# Reshaping a nanobody's interface with a HAD family phosphatase

The target is a HAD family phosphatase from a Lachnospiraceae bacterium: MWKELLDNTEAVLFDLDGTVVDSMWIWKDIDIEYFKKCGIDLPPAYQKEIEGLSFYETAVYTHDNYIPWVSVETLMDDWNEMAFEYYANTVKTKDYVREFLEYLRSREFKIGIVTSNSRILCHTTLKNNGLLGYFDCIITGETEGAGKPFPDVYINCARGLGVSCDKCLVFEDLVNGIIAGNRAGMTTVAIYDEYSKYQWDEKCSIADYNIMSYKEIADEVSCP

The starting binder is a 124-residue nanobody: QVQLQESGGGLEQAGDSLRLSCAASGLTYSTFLMGWFRQAPGKEREFVAYIFSRSGRTYYTNSVKGRFTISRDNAKNTVYLQMNSLKPEDTAVYYCARIVGLGSLRGGDGFDYWGQGTQVTVSS

Computed backbone of the complex, before any changes:
């Protein structure tokens, strides 16, 4: 199955968080650590209370309701510094992604990253994990155009690689990313991530394919 | 309203030095993140250097590491980029940017303000 699919593929495009790197847990850990530094246990409802807020709105909410002795600007700056430290020093790869990238490189596929994350976090964590050199095109959240679930970022990556959208295979761990790939006219693969497991049934229903781990592909492509 | 104004661009010879400045004005957050980006003709805008306001920690793209130095004067609300040992491949429009949030997983907004840019041209 995977060998046949890859025979018809010219480029493979990856989301970053939850797809190439195991990073979906970071912000809960940042919140636990930061509240502890402020002398408070993370309130059980905090994550639900901030759901859907922007970064700035979250800082205002947190200041107003929990940590009024730390300014909104200091909260935001500290959170950005902590995020950088986690991506630079702590984030690890998803299982078998390195093996899959080596296979793709050995077969001369074009390889891209398409992330809503910042360029600095993306490059930092790819460099820290020794993966930066595999990617021929990196599209990040600073890129102009509509973000996921709109297809613009995926179309831009395919254009940067010089590959037709219908020859692209996309790996994604979230519904909005899968929709973006589908709207771009690409073949989509949902990859499992524990942090977003509540969406798994929906992801499988809207993606063309699904995997629990890159081991599934690595095992097949390594068999003669 | 936040305004970012780059200055200090120009025409230089390979091996020369140039210092760019980015002055921020308007109603803004005083402890936000600042960075430099550049865009060569026909290329996407690329990250150059980034500085954290509280820690002063810096990060550079590999092609400029050891040659460029980013610094910040919080009293003047100004960020600088010292560019030494210039190469023709450093030719680009250089943009200063203010960054609200780095990570999309916390509703990160990326960069919320960009300057108009300043041209740097390095001849061989």
């Amino acid at each position: 199955m995977w060998k046949e699919l890859l025979d018809n593929t010219e480029a493979v495009l990856f989301d970053l968080d939850g797809t190439v790197v195991d990073s979906m847990w970071i912000w809960k850990d940042i919140d636990i650590e930061y509240f502890k530094k402020c002398g408070i246990d993370l309130p059980p409802a905090y994550q639900k209370e901030i759901e859907g807020l922007s970064f700035y709105e979250t800082a205002v909410y947190t200041h107003d309701n929990y940590i009024p002795w730390v300014s909104v600007e200091t909260l935001m700056d500290d959170w950005n510094e902590m995020a950088f430290e986690y991506y630079a020093n702590t984030v690890k790869t998803k299982d078998y992604v390195r093996e899959f990238l080596e296979y793709l490189r050995s077969r001369e596929f074009k390889i891209g990253i398409v992330t809503s994350n910042s360029r600095i976090l993306c490059h930092t964590t790819l460099k820290n994990n020794g993966l930066l050199g595999y990617f021929d095109c990196i599209i990040t959240g600073e890129t102009e155009g509509a973000g996921k679930p709109f297809p613009d970022v995926y179309i831009n990556c395919a254009r940067g690689l010089g590959v037709s959208c219908d020859k692209c295979l996309v790996f994604e761990d979230l519904v909005n990313g899968i929709i973006a790939g589908n709207r771009a006219g690409m073949t989509t693969v949902a990859i499992y991530d524990e942090y977003s497991k509540y969406q798994w049934d929906e992801k499988c229903s809207i993606a063309d394919y699904n995997i629990m781990s890159y081991k599934e592909i690595a095992d097949e492509v390594s068999c003669p | 309203q936040v305004q970012l104004q780059e200055s200090g661009g120009g025409l230089e010879q390979a091996g020369d030095s140039l210092r760019l400045s980015c002055a921020a004005s308007g109603l803004t957050y005083s402890t936000f993140l600042m960075g430099w980006f550049r865009q060569a003709p026909g290329k996407e805008r690329e990250f150059v250097a980034y500085i954290f306001s509280r820690s002063g920690r810096t990060y550079y793209t590999n092609s400029v590491k050891g040659r460029f130095t980013i610094s910040r004067d919080n009293a003047k609300n100004t960020v600088y980029l010292q560019m030494n040992s210039l190469k023709p491949e450093d030719t680009a429009v250089y943009y200063c940017a203010r960054i609200v949030g780095l990570g999309s997983l916390r509703g990160g907004d990326g960069f919320d303000y960009w300057g108009q840019g300043t041209q740097v041209t390095v001849s061989s």

The site centers on an acidic target helix, where E73, D77, D78, E81 and E85 lie alongside N80 and F84. The binder's CDR1 and CDR2 loops face this helix, while CDR3 reaches the target's aromatic W27 and F55 and its S116 to L121 segment.

Every structure and outcome here is computed rather than measured. Numbering is sequential along each chain and follows no antibody scheme. Each step mutates the incumbent, the best design so far.

## The acidic helix and its surroundings

Step 1 alters the binder by T31S, L33A, Y59F and L102F, and its predicted grip loosens. Beforehand, binder L33 rests on target N80, Y59 on target F84 and I120, and L102 on target N80, I120 and L121. Resizing side chains here may spoil the fit, but the variant cannot be placed reliably. The starting design stays.

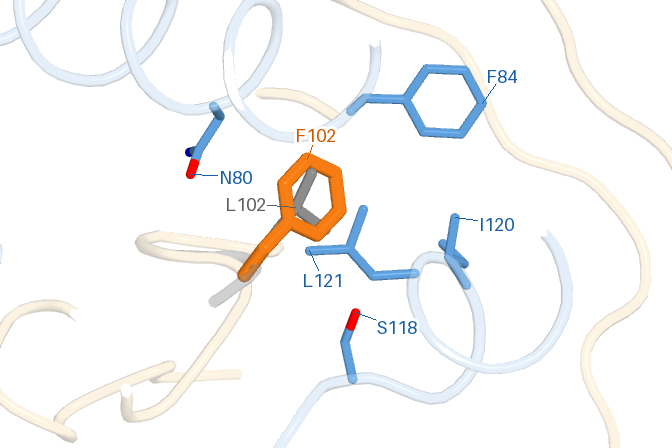
L102F near target N80, I120 and L121, with the old side chain gray, the new one orange and target residues blue. In every panel, a dashed line is a polar contact in that particular model; the text goes by what most predictions agree on, which may be fewer bonds.

In step 2, after Y29G, S55Y, G103A and L105W, modelled binding is worse than the incumbent's. Glycine removes the binder ring that meets target Y56 and E73, and tryptophan may crowd the spot beside target D17 and M24. With no trustworthy new pose, these remain guesses. The mutations are dropped.

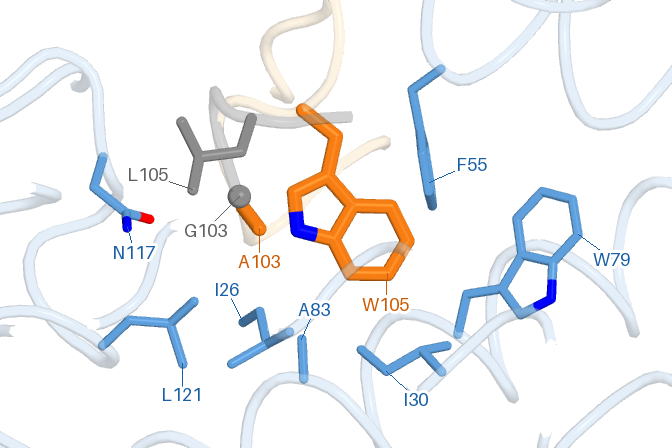
L105W and G103A, with target F55, W79, N117 and L121.

When step 3 introduces F52L and S104P, predicted binding is weakened, and the incumbent stands. Binder F52 originally lies against target N80, E81 and F84, and S104 against target S116. Leucine offers less surface and proline restricts the backbone, but the uncertain model cannot separate their effects.

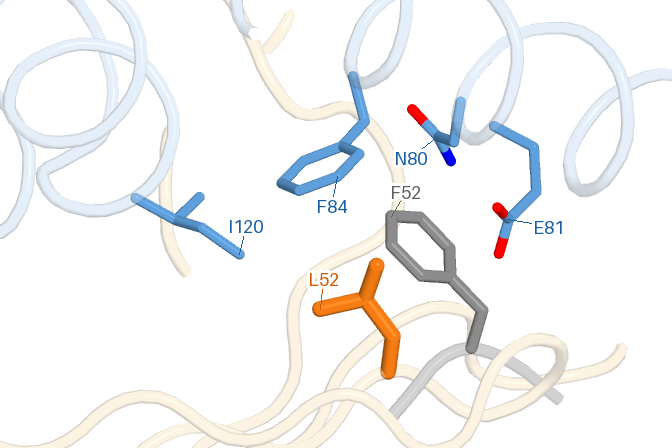
F52L, with target N80, E81, F84 and I120.

Step 4's F52S, S53D, Y59F and G107N are predicted to be detrimental and are discarded. Binder S53 hydrogen-bonds to target D77, so aspartate there would bring like charges together, while serine at 52 gives up a broad packing surface. Either could matter, though the variant's placement is unresolved.

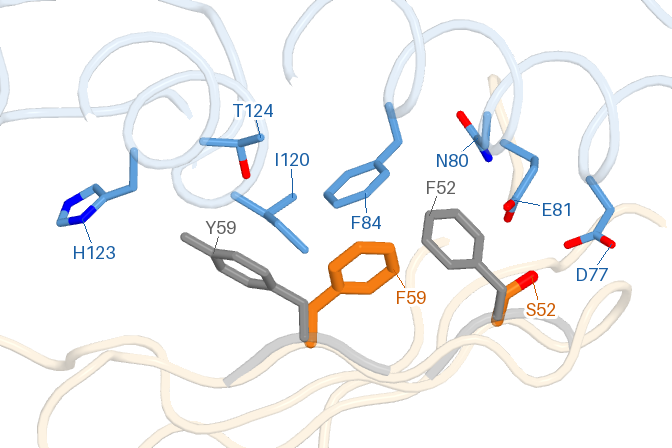
Y59F and F52S laid onto the earlier pose, with target N80, E81, F84 and I120.

Step 5 applies S53N, L102T and D109R, and the computed grip tightens. The pose shifts: binder N53 has no steady partner, T102 keeps only packing against target N80, and R109 grazes target G141 and G145. These contacts hardly explain the gain, which may come from binder F32 and L33 settling onto target F84. All three mutations carry forward.

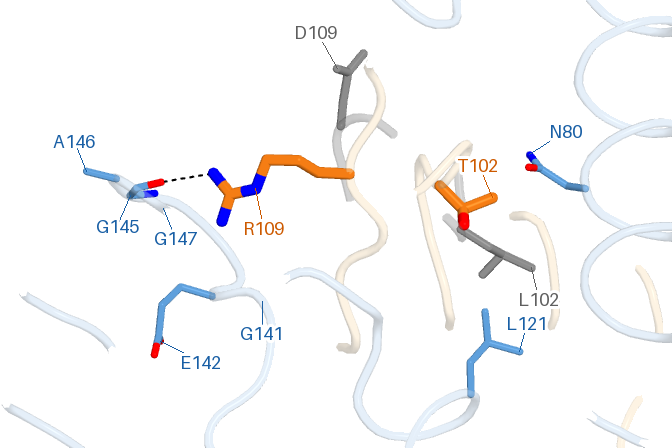
L102T and D109R, with target N80, L121, G141 and G145.

## CDR3 and the aromatic patch

In step 6, after L105V, G107V and R109P, expected binding falls below the incumbent's. Binder V105 still meets target D17 and M24, and V107 lies against target W27 and F55. However, the pose moves, and position 107 loses its backbone hydrogen bond to target F55, as binder S104 and R106 lose bonds to target W27. The added packing seemingly fails to compensate, and nothing is kept.

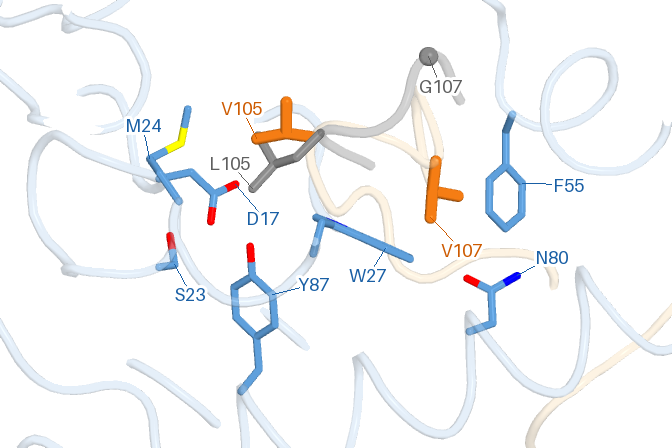
L105V and G107V, with target D17, M24, W27 and F55.

When step 7 introduces R106I, G108P, D112L and Y113P, predicted binding is greatly weakened. In the incumbent, which stays, R106 forms a salt bridge with target D31, and D112 hydrogen-bonds to the backbone of target R119 and I120. Hydrophobic side chains can do neither, and two prolines may distort the loop. No dependable pose emerges.

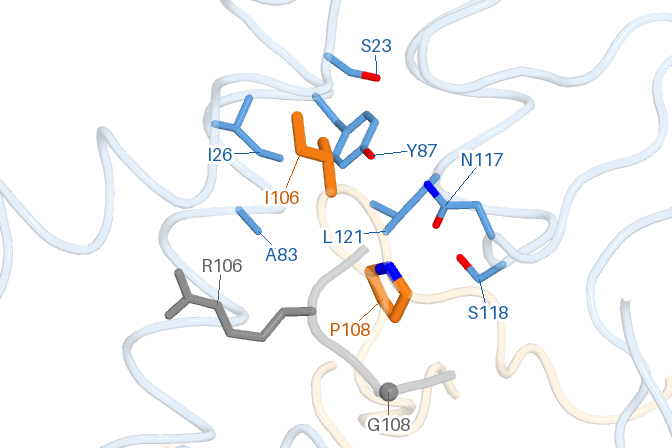
R106I and G108P laid onto the earlier pose, with target I26, Y87, N117 and L121.

## Packing around target F84

Step 8's F52L and G110P are predicted to be beneficial, and both join the incumbent. In a shifted pose, binder L52 touches target E81, F84 and E85. Binder P110 nestles against target S118, G141 and E142, where glycine only brushed S118, plausibly adding both surface and rigidity. F52L also appears in step 3, so a losing combination need not condemn each member.

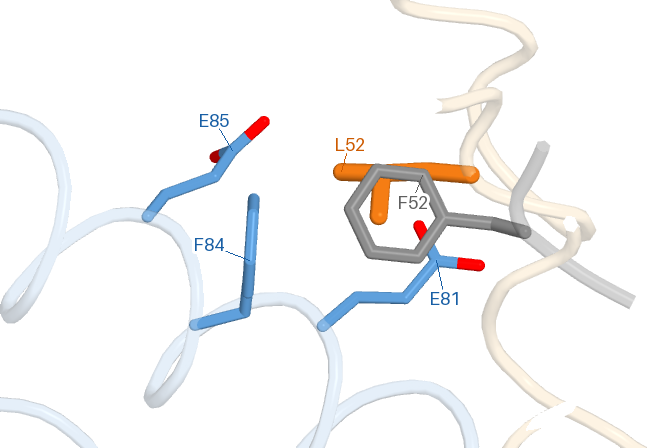
F52L, with target E81, F84 and E85.

Step 9 alters the binder by F32Y alone, and its predicted grip tightens. The ring still covers target D77, N80 and E81, with no evident hydrogen bond from the hydroxyl. Elsewhere, binder G103 gains a backbone bond to target N80 as T102 loses its hold there. Tyrosine may simply suit this polar surface better, and it is kept.

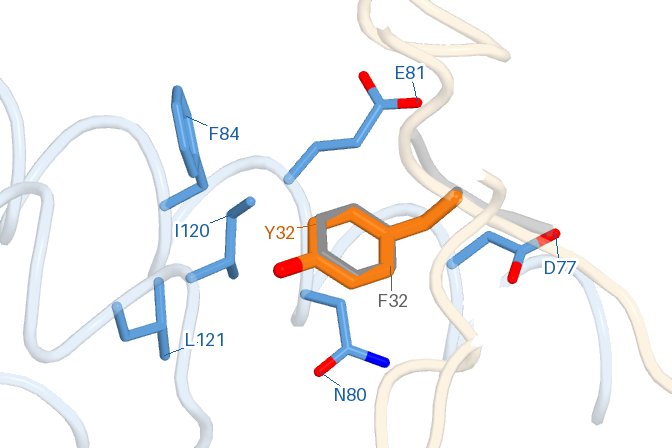
F32Y, with target D77, N80 and E81.

## The CDR2 face and CDR3's charged contacts

In step 10, after Y50L, I99Q and R106F, computed binding is far worse than the incumbent's. Binder Y50 and I99 both lean on target I120, with Y50 also covering target F84. The mutations make one smaller and the other polar, while removing the charge paired with target D31. Any of these could hurt, but the model is too uncertain to say which. None is retained.

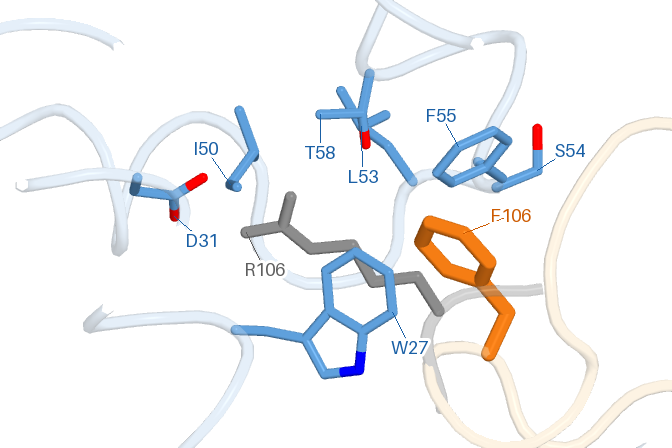
R106F, with target W27, D31 and F55.

When step 11 introduces R54I, R57M, Y59Q and R106M, predicted binding is sharply weakened, and the incumbent holds. The binder's three arginines pair with target D78, E85 and D31, respectively. Stripping positive charge from a face that meets so many acids is a plausible cause, although no credible new pose confirms it.

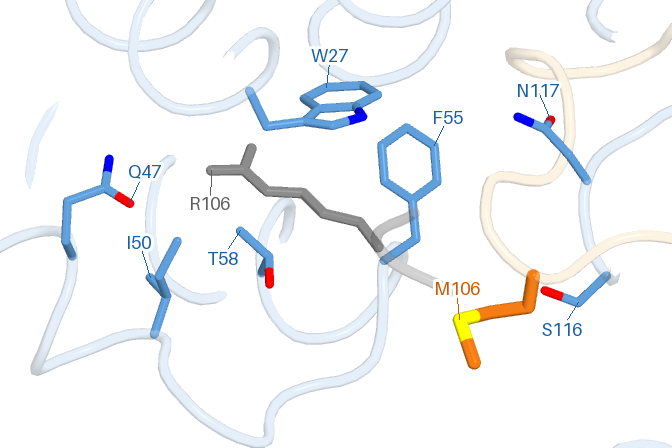
R106M laid onto the earlier pose, with target W27, F55 and T58.

## The CDR3 tip and the helix-facing loops

Step 12's S104P is predicted to be strongly detrimental and is set aside. Binder S104 only skims target W27, Y87, N117 and L121, so lost contacts explain little. The variant has no reliable placement; perhaps proline forces a backbone shape that this version of the loop cannot accommodate.

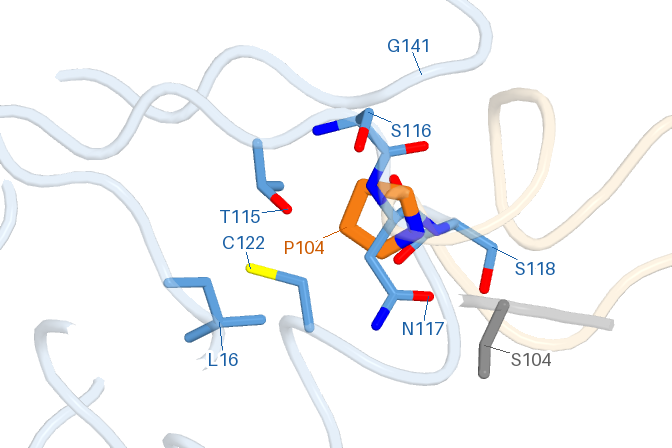
S104P laid onto the earlier pose, with target S116, N117 and S118.

Step 13 applies N53K, S104P, L105P and G107R, and the modelled grip tightens. Binder K53 forms salt bridges with target E73 and D77. P104 now sits against target W27 and F55, P105 against target S116 and N117, and R107 bonds to the backbone of target L53 and F55. Binder R106 lets go of target W27 and D31. The proline that fails alone apparently fits a rearranged loop, and all four mutations carry forward with shared credit.

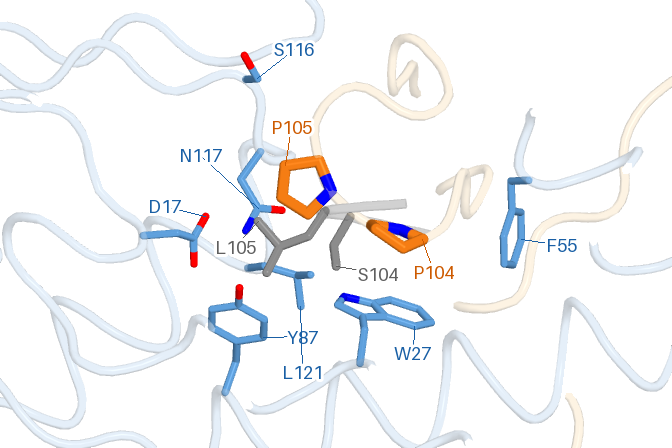
L105P and S104P, with target W27, F55, S116 and N117.

In step 14, after S30D, L52V, G101E and R106G, expected binding is far below the incumbent's. Binder S30 hydrogen-bonds to target E73 and D77, and the G101 backbone to target N80. Two new carboxylates beside the acidic helix probably invite repulsion, though the variant cannot be positioned with confidence. The incumbent remains.

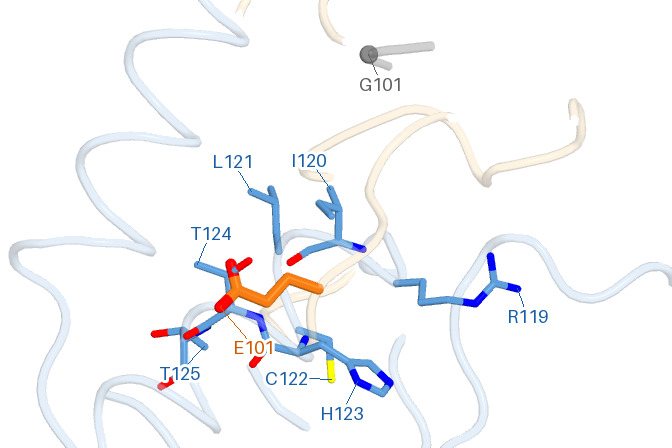
G101E laid onto the earlier pose, with target R119, I120 and L121.

When step 15 introduces Y32F, K53R, P104A and P110G, predicted binding is severely weakened, and the set is dropped. It undoes the favorable tyrosine and removes binder prolines that contact target W27 and F55 and target S118, G141 and E142. Arginine preserves the charge at 53, but without a dependable pose no mutation can be cleared or singled out.

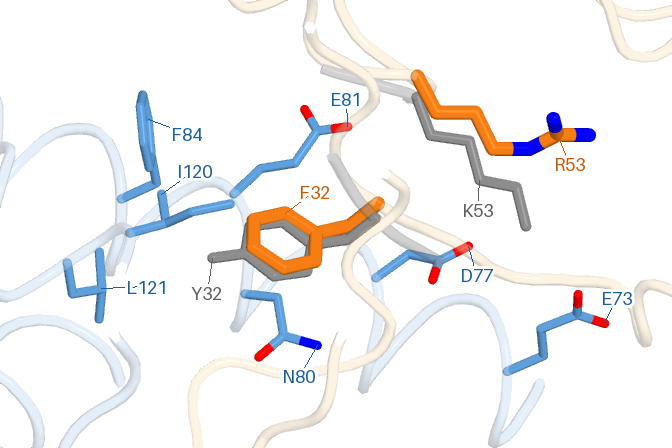
Y32F and K53R, with target E73, D77, N80 and E81.

Step 16's P104G and F111Y are predicted to be highly detrimental, and neither is kept. The pose shifts, and binder G104 trades packing on target W27 and F55 for a backbone bond to target S116. Binder G101 and G103 lose their bonds to target N80, while Y111 finds no lasting partner. A more flexible loop may be the cause.

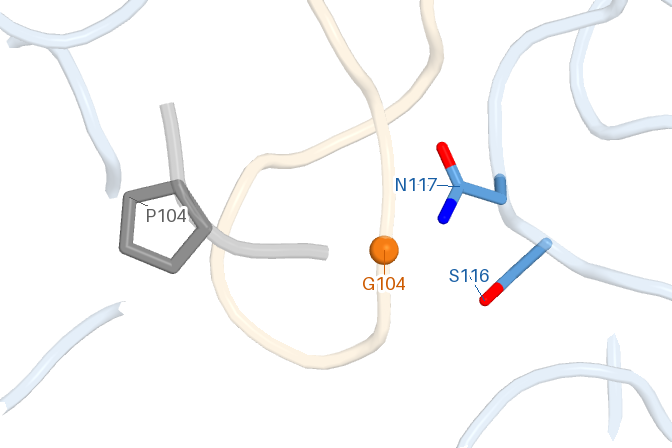
P104G, with the old binder laid onto the new pose beside target S116 and N117.

Step 17 alters the binder by L52F, and its computed grip loosens greatly. Binder L52 fits against target E81 and F84, whereas the phenylalanine variant finds no convincing pose. This lone reversal shows that leucine is preferred in this background, perhaps because the ring no longer fits the shifted interface. Leucine stays.

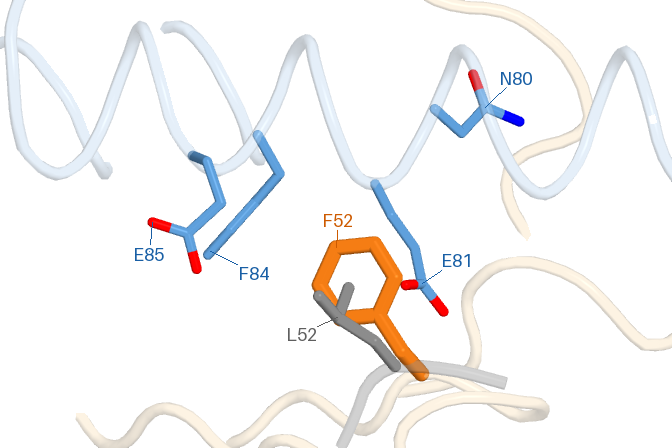
L52F, with target N80, E81, F84 and E85.

## The whole interface

The best design is the incumbent from step 13, carrying F32Y, F52L, S53K, L102T, S104P, L105P, G107R, D109R and G110P. Its interface is confidently modelled, and its predicted binding is far better than the start's.

Its sequence is: QVQLQESGGGLEQAGDSLRLSCAASGLTYSTYLMGWFRQAPGKEREFVAYILKRSGRTYYTNSVKGRFTISRDNAKNTVYLQMNSLKPEDTAVYYCARIVGTGPPRRGRPFDYWGQGTQVTVSS

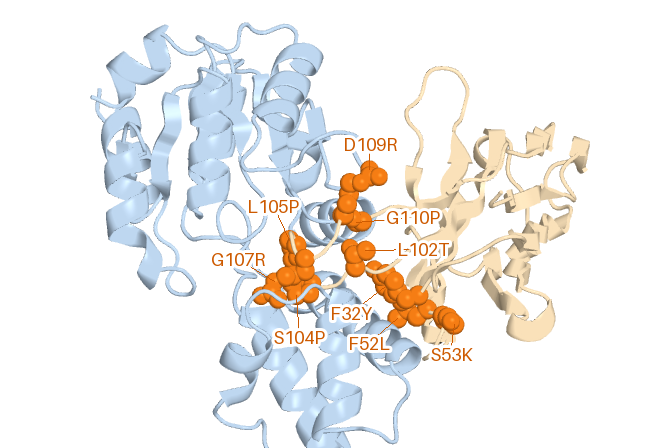
The final complex, with the target pale blue, the binder pale orange and side chains that differ from the start as orange spheres.

Along the acidic helix, the predictions favor positive charges and hydrogen-bond donors. Binder K53, R54 and R57 pair with target E73, D77, D78 and E85, supported by binder S30 and S55. They also favor tyrosine at 32 and leucine at 52 over phenylalanine, the two retained choices tested singly. Binder L33 and Y50 supply hydrophobic cover for target F84 and I120, with Y59 joining them on F84.

In CDR3, the models favor glycines at 101 and 103 bonding through their backbones to target N80. Prolines at 104, 105 and 110 provide compact packing against the aromatic patch and the target loops around S116 and G141. Binder R107 and R109 bond to target backbone, and D112 pairs with target R119.

The predictions argue against adding acids beside the helix, stripping several arginines, or swapping the packed prolines for more flexible residues, though these lessons come from combined mutations. They also caution against installing P104 alone, since it succeeds only in the company of other changes.